Interviewer: The target is molybdenum cofactor biosynthesis protein B from Bacillales: MHHSNDVVHATIAIVTLSDTRTVAEDKSGQLIRQLIDDRHKVGSYTLIPDDPQLLTSNLLELVADPEIDVILCNGGTGMSKRDYTYATIKPLLDKELVGFGEQFRQQSYKEIGVKGLFSNAIAGTINETALFALPGSSNAVKLGMETFILPMLPHLLGELRK

The starting minibinder is: MFDRDEFYDLAAEAVREAIEARAAGLSEEEALEEAYEELRDNDERFRRNEDRLRRVAPVLFRLVTDGDEDPDEYVRRLEERFR

The predicted pose of the binder on its target:
Amino acid sequence: MHHSNDVVHATIAIVTLSDTRTVAEDKSGQLIRQLIDDRHKVGSYTLIPDDPQLLTSNLLELVADPEIDVILCNGGTGMSKRDYTYATIKPLLDKELVGFGEQFRQQSYKEIGVKGLFSNAIAGTINETALFALPGSSNAVKLGMETFILPMLPHLLGELRK
Amino acid sequence: MFDRDEFYDLAAEAVREAIEARAAGLSEEEALEEAYEELRDNDERFRRNEDRLRRVAPVLFRLVTDGDEDPDEYVRRLEERFR
């Protein structure tokens, strides 16, 4: 009969991980909010240090909130001692969207060469909530949001709500 | 209204009950459902927390059992950020 191209309106929580940025200095968090624009709603914004226990606590409270459809983390995804985001998120996921990380690193390699191999971006689901983690740079946020996350949300959220 | 202390008390209880049910031979999903039923029958706080518990308890159960943690200690560590 019919099927419209349904517009997905998601409520999105933004989590910035940084030992050094203030809210005013969080250009990547501001860019995420800007790229979301009017298509979705920002349901919360949190800036925390690079600390695995704080990240876990914040993520679990967001997962507990039925109003939050998507959690977007940025920062803490590199290879230094203070980069805890990937290792903290991976065990929380019910299902990992492995292709996200693969394609993010592939596109990063095309743009910045071998440095892109150090991008431990990750995506997946916890219960009915989608979770994405990106590197904290503005370029990584733009790539992740425009090329992958925003285009896939209608399909991903549709799958979660079955 | 959300009461964080109440929620985390229930979450620790749910995980503890599910661990016991798992040890008795139930699957993870069955163990969690039994824990919810036990709380529903015995704790009047359950109904106002049920949605949040159902969203979080499975993740907590996995984290606690994979880490061989004590449920009450693990939940307390998570909650300390908010006190």

Designer: All structures and binding outcomes here are computed predictions, not measurements.

Interviewer: Choose a label for L63D: beneficial, detrimental or neutral?

Designer: Strongly detrimental, by prediction. The binder's Leu63, in helix 3, rests against target Leu92. With aspartate, the model finds no convincing way to dock, probably because a charge suits that hydrophobic spot poorly. The starting design remains the current lead.

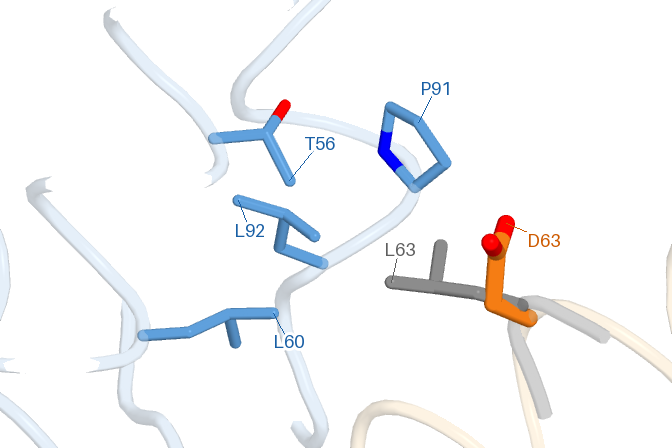
L63D overlaid on the earlier pose near target Leu60, Pro91 and Leu92, with the old side chain gray, the new one orange and target residues blue. Each close-up shows one of several predicted models, with close polar atoms joined by dashes; the description keeps to bonds found in a majority of the models.

Interviewer: Y8W: keep or toss?

Designer: Keep; predicted binding improves. Tyr8, in the binder's helix 1, touches and hydrogen-bonds to target Glu61. Tryptophan does both and also reaches target Leu60, so its larger ring plausibly adds hydrophobic contact without sacrificing the polar one. Binder Phe7 also gains contact with target Ala64.

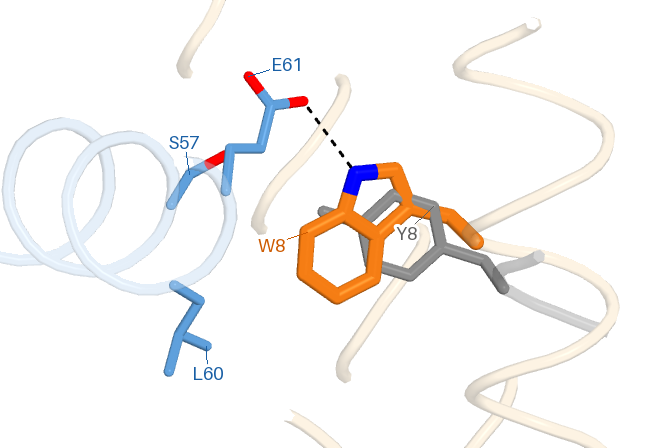
Y8W beside target Ser57, Leu60 and Glu61.

Interviewer: Does V56N hold the target more firmly than the current lead does?

Designer: No, much less firmly in the model, so valine stays. The binder's Val56, in helix 3, sits against target Leu60 and Ala64. With asparagine the pose changes, and the residue meets Ala64 and Pro66 instead. A polar amide seems a poor match for this nonpolar patch.

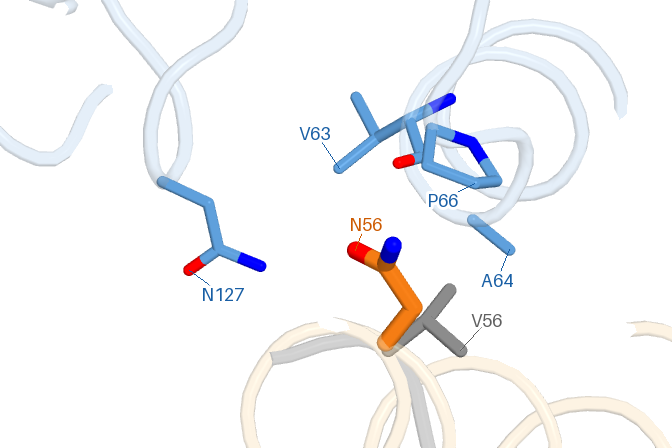
V56N near target Val63, Ala64, Pro66 and Asn127, with the old binder overlaid on the new pose.

Interviewer: Your verdict on D51E: tighter, looser or the same?

Designer: Tighter, as predicted, and it joins the current lead. Asp51, in the binder's helix 3, has no lasting contact with the target. Glutamate carries the same charge but reaches Pro66 in a target loop, suggesting that the extra length helps.

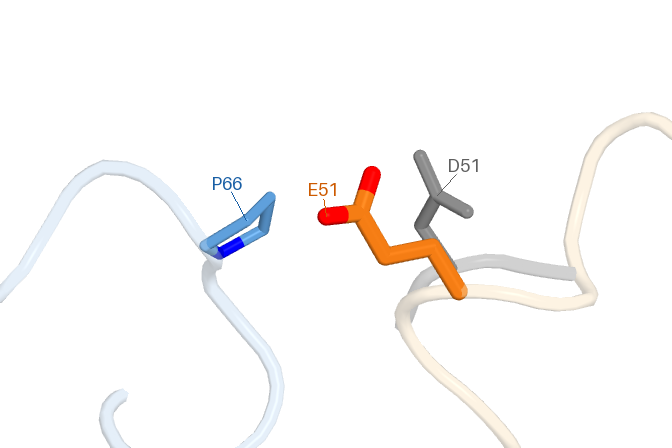
D51E beside target Pro66.

Interviewer: How would you label R81A?

Designer: Highly beneficial in the prediction, so it carries forward. Arg81, in the binder's helix 4, hydrogen-bonds to target Gln53 and lies along Leu54 and Ser57. Alanine retains only the Leu54 contact, while binder Arg52 gains one with target Asp65. Perhaps arginine's charge costs more here than its hydrogen bond repays, though the contacts alone don't establish that.

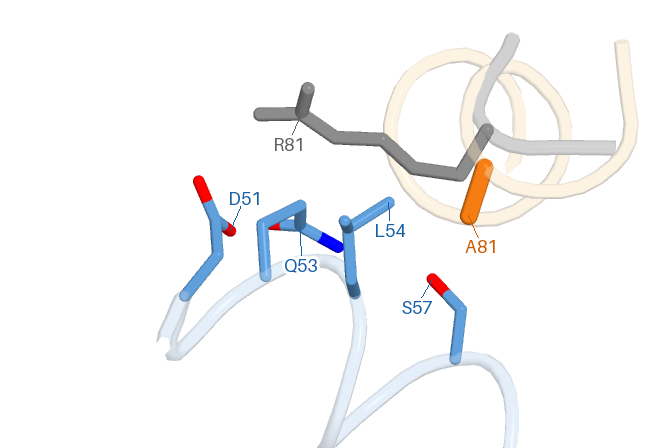
R81A near target Gln53, Leu54 and Ser57.

Interviewer: Keep or toss D5E?

Designer: Either; predicted binding is about the same, and the current lead stands. Neither acid at this position in the binder's helix 1 engages the target steadily, so the added length apparently has nothing to reach.

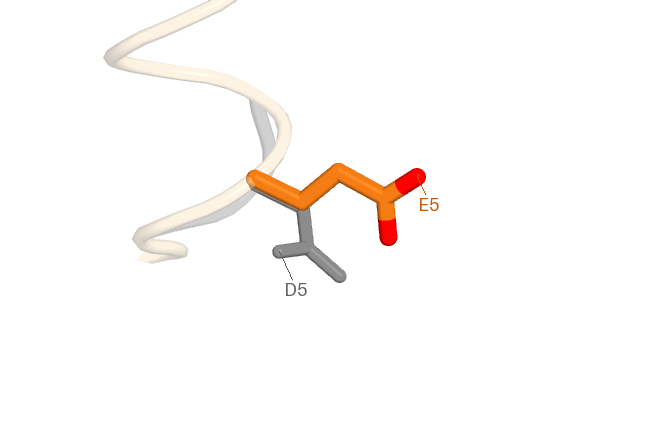
D5E, with no target residue close enough to draw.

Interviewer: Is the target bound more firmly with E38I/E79L/F82L?

Designer: Yes, more firmly by computation, and all three stay. Binder positions 38, in helix 2, and 79, in helix 4, make no steady target contact before or after. Leu82, in helix 4, meets target Ser57, Asn58 and Glu61, as phenylalanine did. Binder Arg55 gains a hydrogen bond to the backbone of target Ile68, while binder Leu78 loses its backbone bond to Ser57. No single replacement can take the credit.

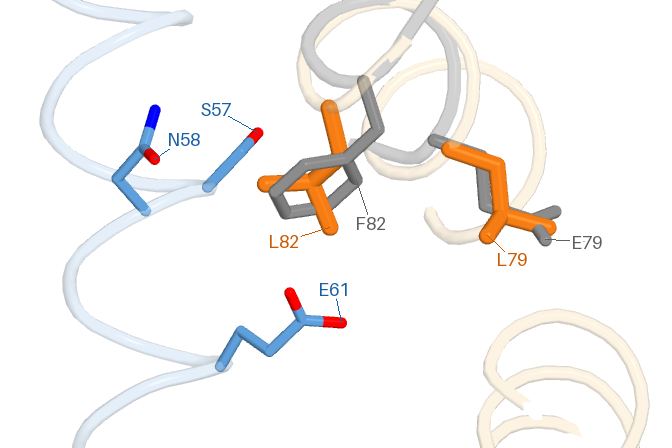
F82L and E79L, with target Ser57, Asn58 and Glu61.

Interviewer: R52V: tighter, looser or the same?

Designer: Far looser, the model predicts, so arginine stays. Arg52, in the binder's helix 3, stretches across target Ala64, Asp65 and Pro66, forming a salt bridge with Asp65. Valine touches only Ala64, and binder Arg55 loses its bonds to the backbone of target Asp65 and Ile68. Length and positive charge both seem useful at this loop.

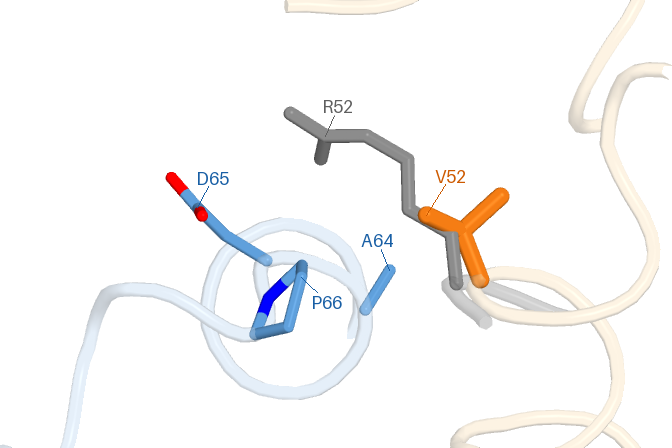
R52V beside target Ala64, Asp65 and Pro66.

Interviewer: Which label fits E51D/V59A/L82R?

Designer: Detrimental, by prediction, and the set is dropped. In the binder, Asp51 only grazes target Pro66, and Ala59, in helix 3, draws back from target Leu60, Leu92 and Ile126. Arg82 adds hydrogen bonds to target Ser57 and Asn58 and a salt bridge to Glu61, but binder Arg52 loses its bridge to Asp65. The new polar contacts don't rescue the combination, and this round can't apportion blame.

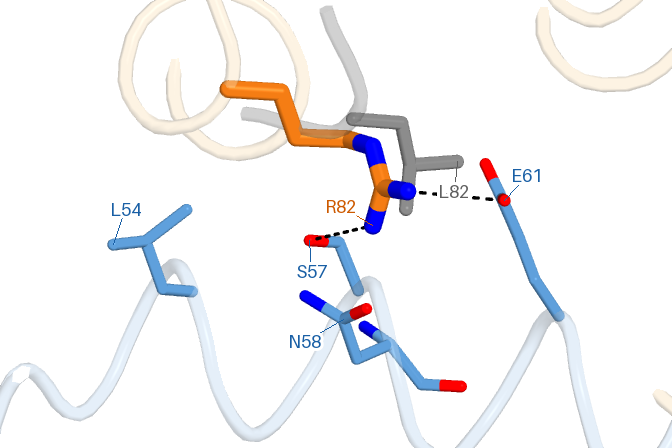
L82R among target Leu54, Ser57, Asn58 and Glu61.

Interviewer: And V59A alone: keep or toss?

Designer: Either; modelled binding hardly changes, and the current lead keeps valine. Binder Val59 contacts target Leu60, Leu92 and Ile126, whereas alanine just brushes Leu60 and Ile126. That packing appears dispensable, which points to the other replacements, or the combination, for the previous round's loss.

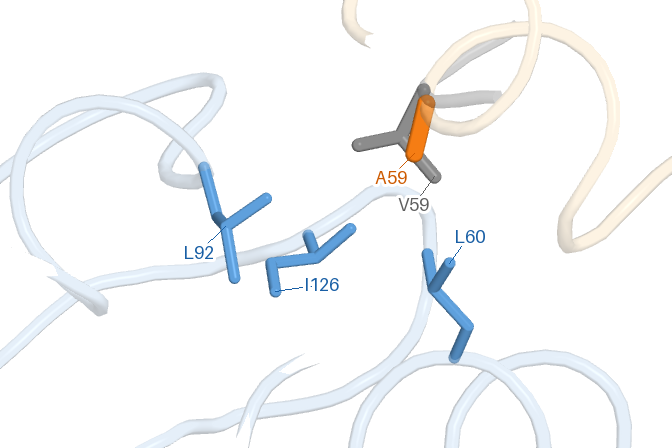
V59A facing target Leu60, Leu92 and Ile126.

Interviewer: Does L82V give a firmer hold?

Designer: No, a much weaker one in the prediction, so leucine stays. Binder Leu82 lies along Ser57, Asn58 and Glu61 of the target helix, while valine contacts only Leu54. It is probably too short to cover the surface that leucine and phenylalanine reach.

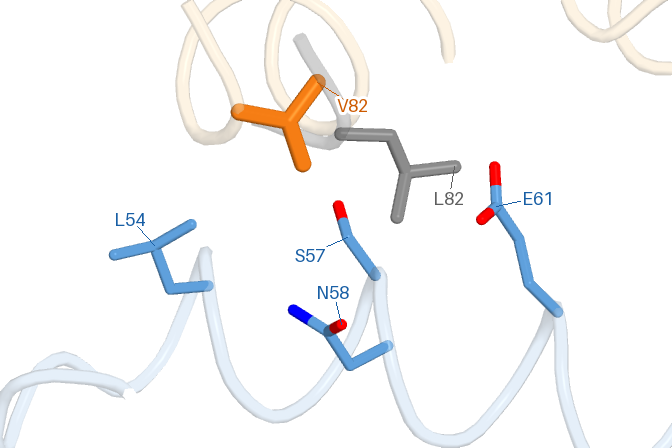
L82V near target Leu54, Ser57, Asn58 and Glu61.

Interviewer: What's the verdict on A81M?

Designer: About the same predicted binding, so alanine remains. In the current lead, binder Ala81 touches target Gln53 and Leu54, and methionine adds Ser57. Since a long neutral side chain is tolerated, arginine's drawback was more likely its charged tip than its length.

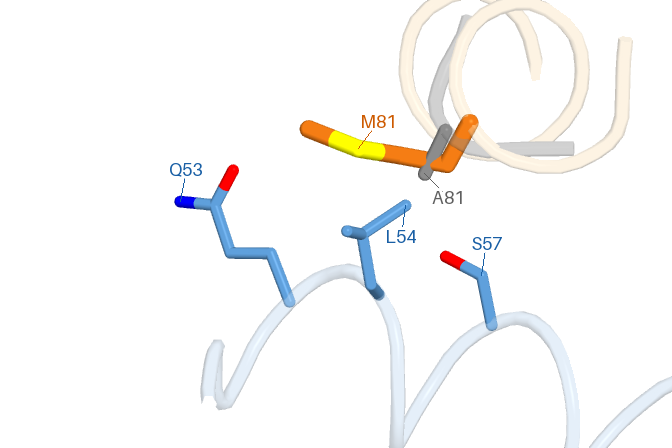
A81M beside target Gln53, Leu54 and Ser57.

Interviewer: Is F7Y beneficial, detrimental or neutral?

Designer: Strongly detrimental in the model, and it is discarded. Either ring, in the binder's helix 1, contacts target Ala64, though with tyrosine binder Arg55 loses its bond to the backbone of target Ile68. The added hydroxyl may be hard to accommodate, but the contacts don't explain so large a loss.

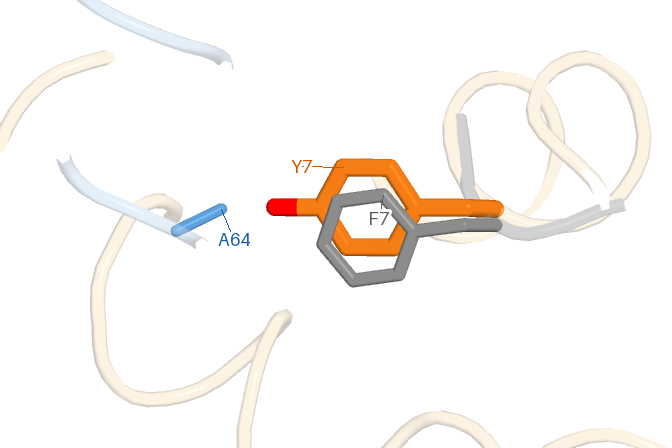
F7Y beside target Ala64.

Interviewer: Keep or toss F2L/L60E/R77N?

Designer: Toss; predicted binding worsens greatly. Phe2, in the binder's opening loop, rests on target Glu61, and leucine loses that contact. Binder Leu60, in helix 3, skims the target's own Leu60, whereas glutamate makes no steady contact. Asn77, in helix 4, forms a backbone hydrogen bond with target Gln53, which arginine scarcely reached. Binder Trp8 also loses its bond to Glu61, and binder Arg52 its packing against Ala64 and Asp65. Any of the three could contribute.

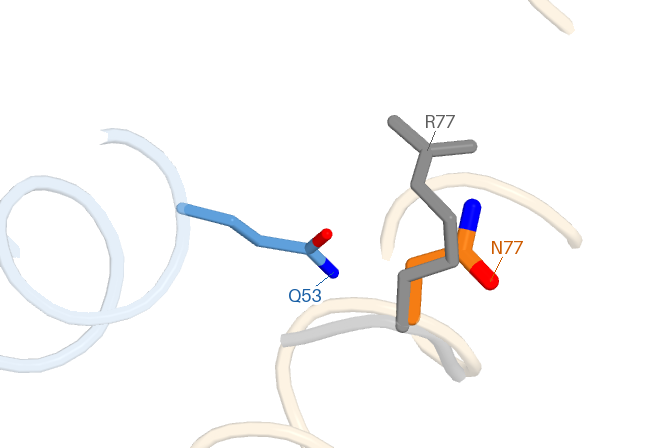
R77N beside target Gln53.

Interviewer: Is the target held more firmly with V56I?

Designer: No, about as firmly by prediction, so the current lead is unchanged. Both binder side chains meet target Leu60, Val63 and Ala64. Set beside the asparagine result, this suggests the spot needs hydrophobic character and has room for an extra carbon.

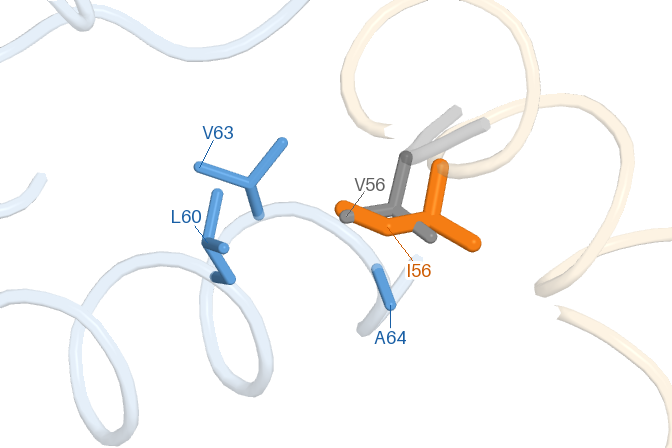
V56I against target Leu60, Val63 and Ala64.

Interviewer: Tighter, looser or the same for F2M?

Designer: Looser, as modelled, so phenylalanine stays. Like leucine at this binder position, methionine fails to stay on target Glu61, and the same Trp8 and Arg52 contacts disappear from the binder. The aromatic ring may help steady the surrounding interface.

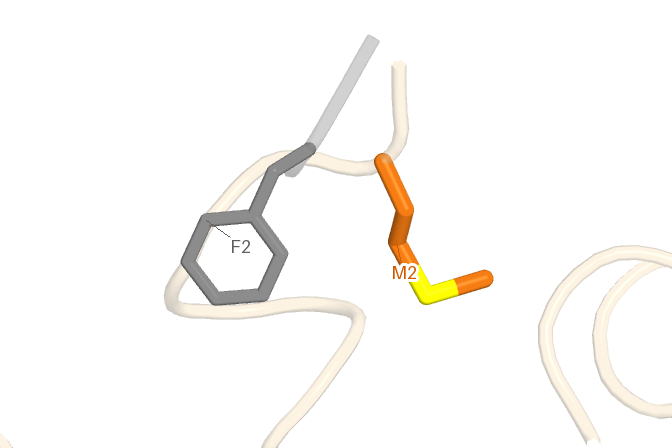
F2M, with the old binder overlaid on the new pose and no target residue close enough to draw.

Interviewer: What label does L78Q get?

Designer: Neutral, by prediction, and leucine is retained. Leu78, in the binder's helix 4, contacts target Ser57 and Leu60. Glutamine keeps those contacts and hydrogen-bonds to Ser57's side chain and backbone. The new bonds may merely repay the cost of taking a polar group out of water.

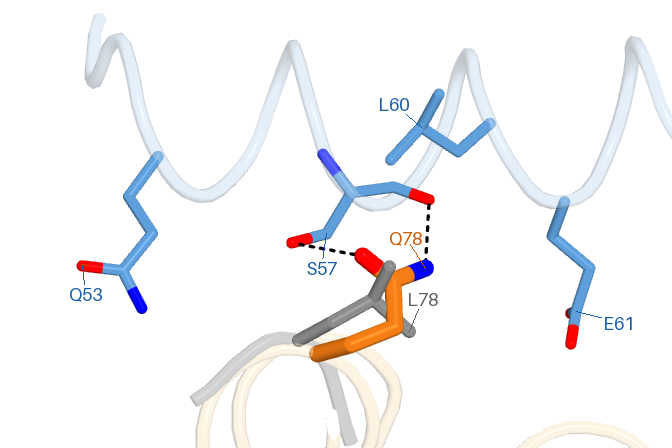
L78Q near target Gln53, Ser57, Leu60 and Glu61.

Interviewer: R52M/R55Y/R62I: keep or toss?

Designer: Toss; predicted binding is far worse, with no reliable docked arrangement. All three arginines lie in the binder's helix 3. Arg52 pairs with target Asp65. Arg55 pairs with Glu128 and hydrogen-bonds to Thr129 and the backbone of Val63, Asp65 and Ile68. Arg62 pairs with Asp94 and bonds to the backbone of Pro91 and Leu92. Neutral replacements can't form those salt bridges, a likely cause, though their individual shares are unknown.

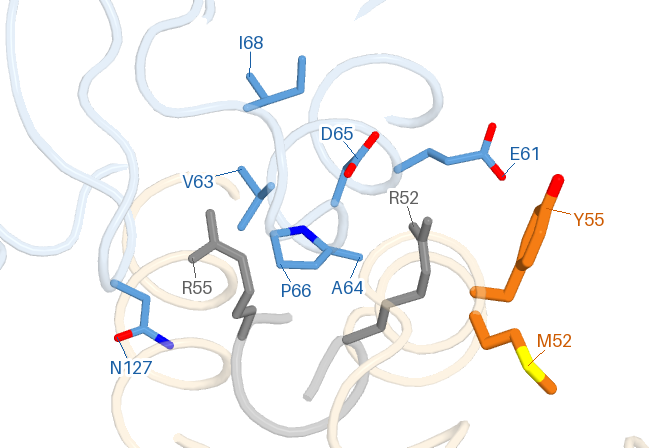
R55Y and R52M overlaid on the earlier pose, near target Ala64, Asp65, Pro66, Ile68 and Asn127.

Interviewer: Which design comes out best overall?

Designer: The one carrying Y8W/E38I/D51E/E79L/R81A/F82L. Its modelled interface is confident, and it is predicted to bind far better than the start.

Its sequence is: MFDRDEFWDLAAEAVREAIEARAAGLSEEEALEEAYEILRDNDERFRRNEERLRRVAPVLFRLVTDGDEDPDEYVRRLLEALR

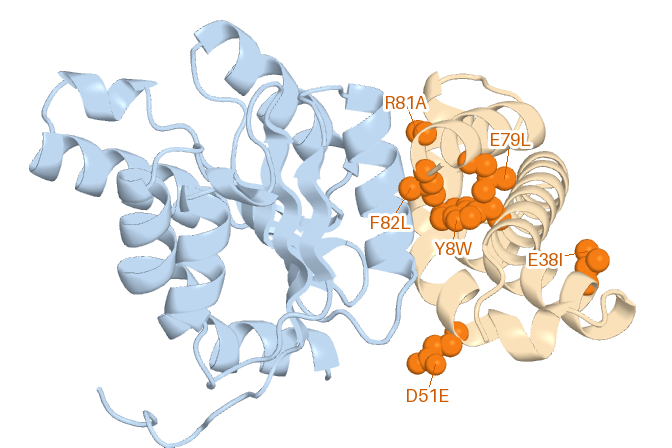
The final complex, with the target pale blue, the binder pale orange and side chains that differ from the start as orange spheres.

Interviewer: What does this target want from a binder?

Designer: The predictions favor hydrophobic side chains against target Leu60, Val63, Ala64 and Leu92: valine or isoleucine at binder position 56, leucine at 63 and phenylalanine at 7. Around target Glu61, they favor the binder's Phe2 and Trp8, with leucine's reach at 82. Binder arginines at 52, 55 and 62 answer the target's Asp65, Glu128 and Asp94, although only Arg52 is tested alone. Glutamate is preferred at binder position 51, and an uncharged alanine or methionine at 81, while 5, 59 and 78 tolerate the changes tried.

They argue against asparagine at 56, aspartate at 63, tyrosine at 7, arginine at 81, valine at 52 or 82, and losing the ring at 2. Extra hydrogen bonds alone are no guarantee of tighter predicted binding.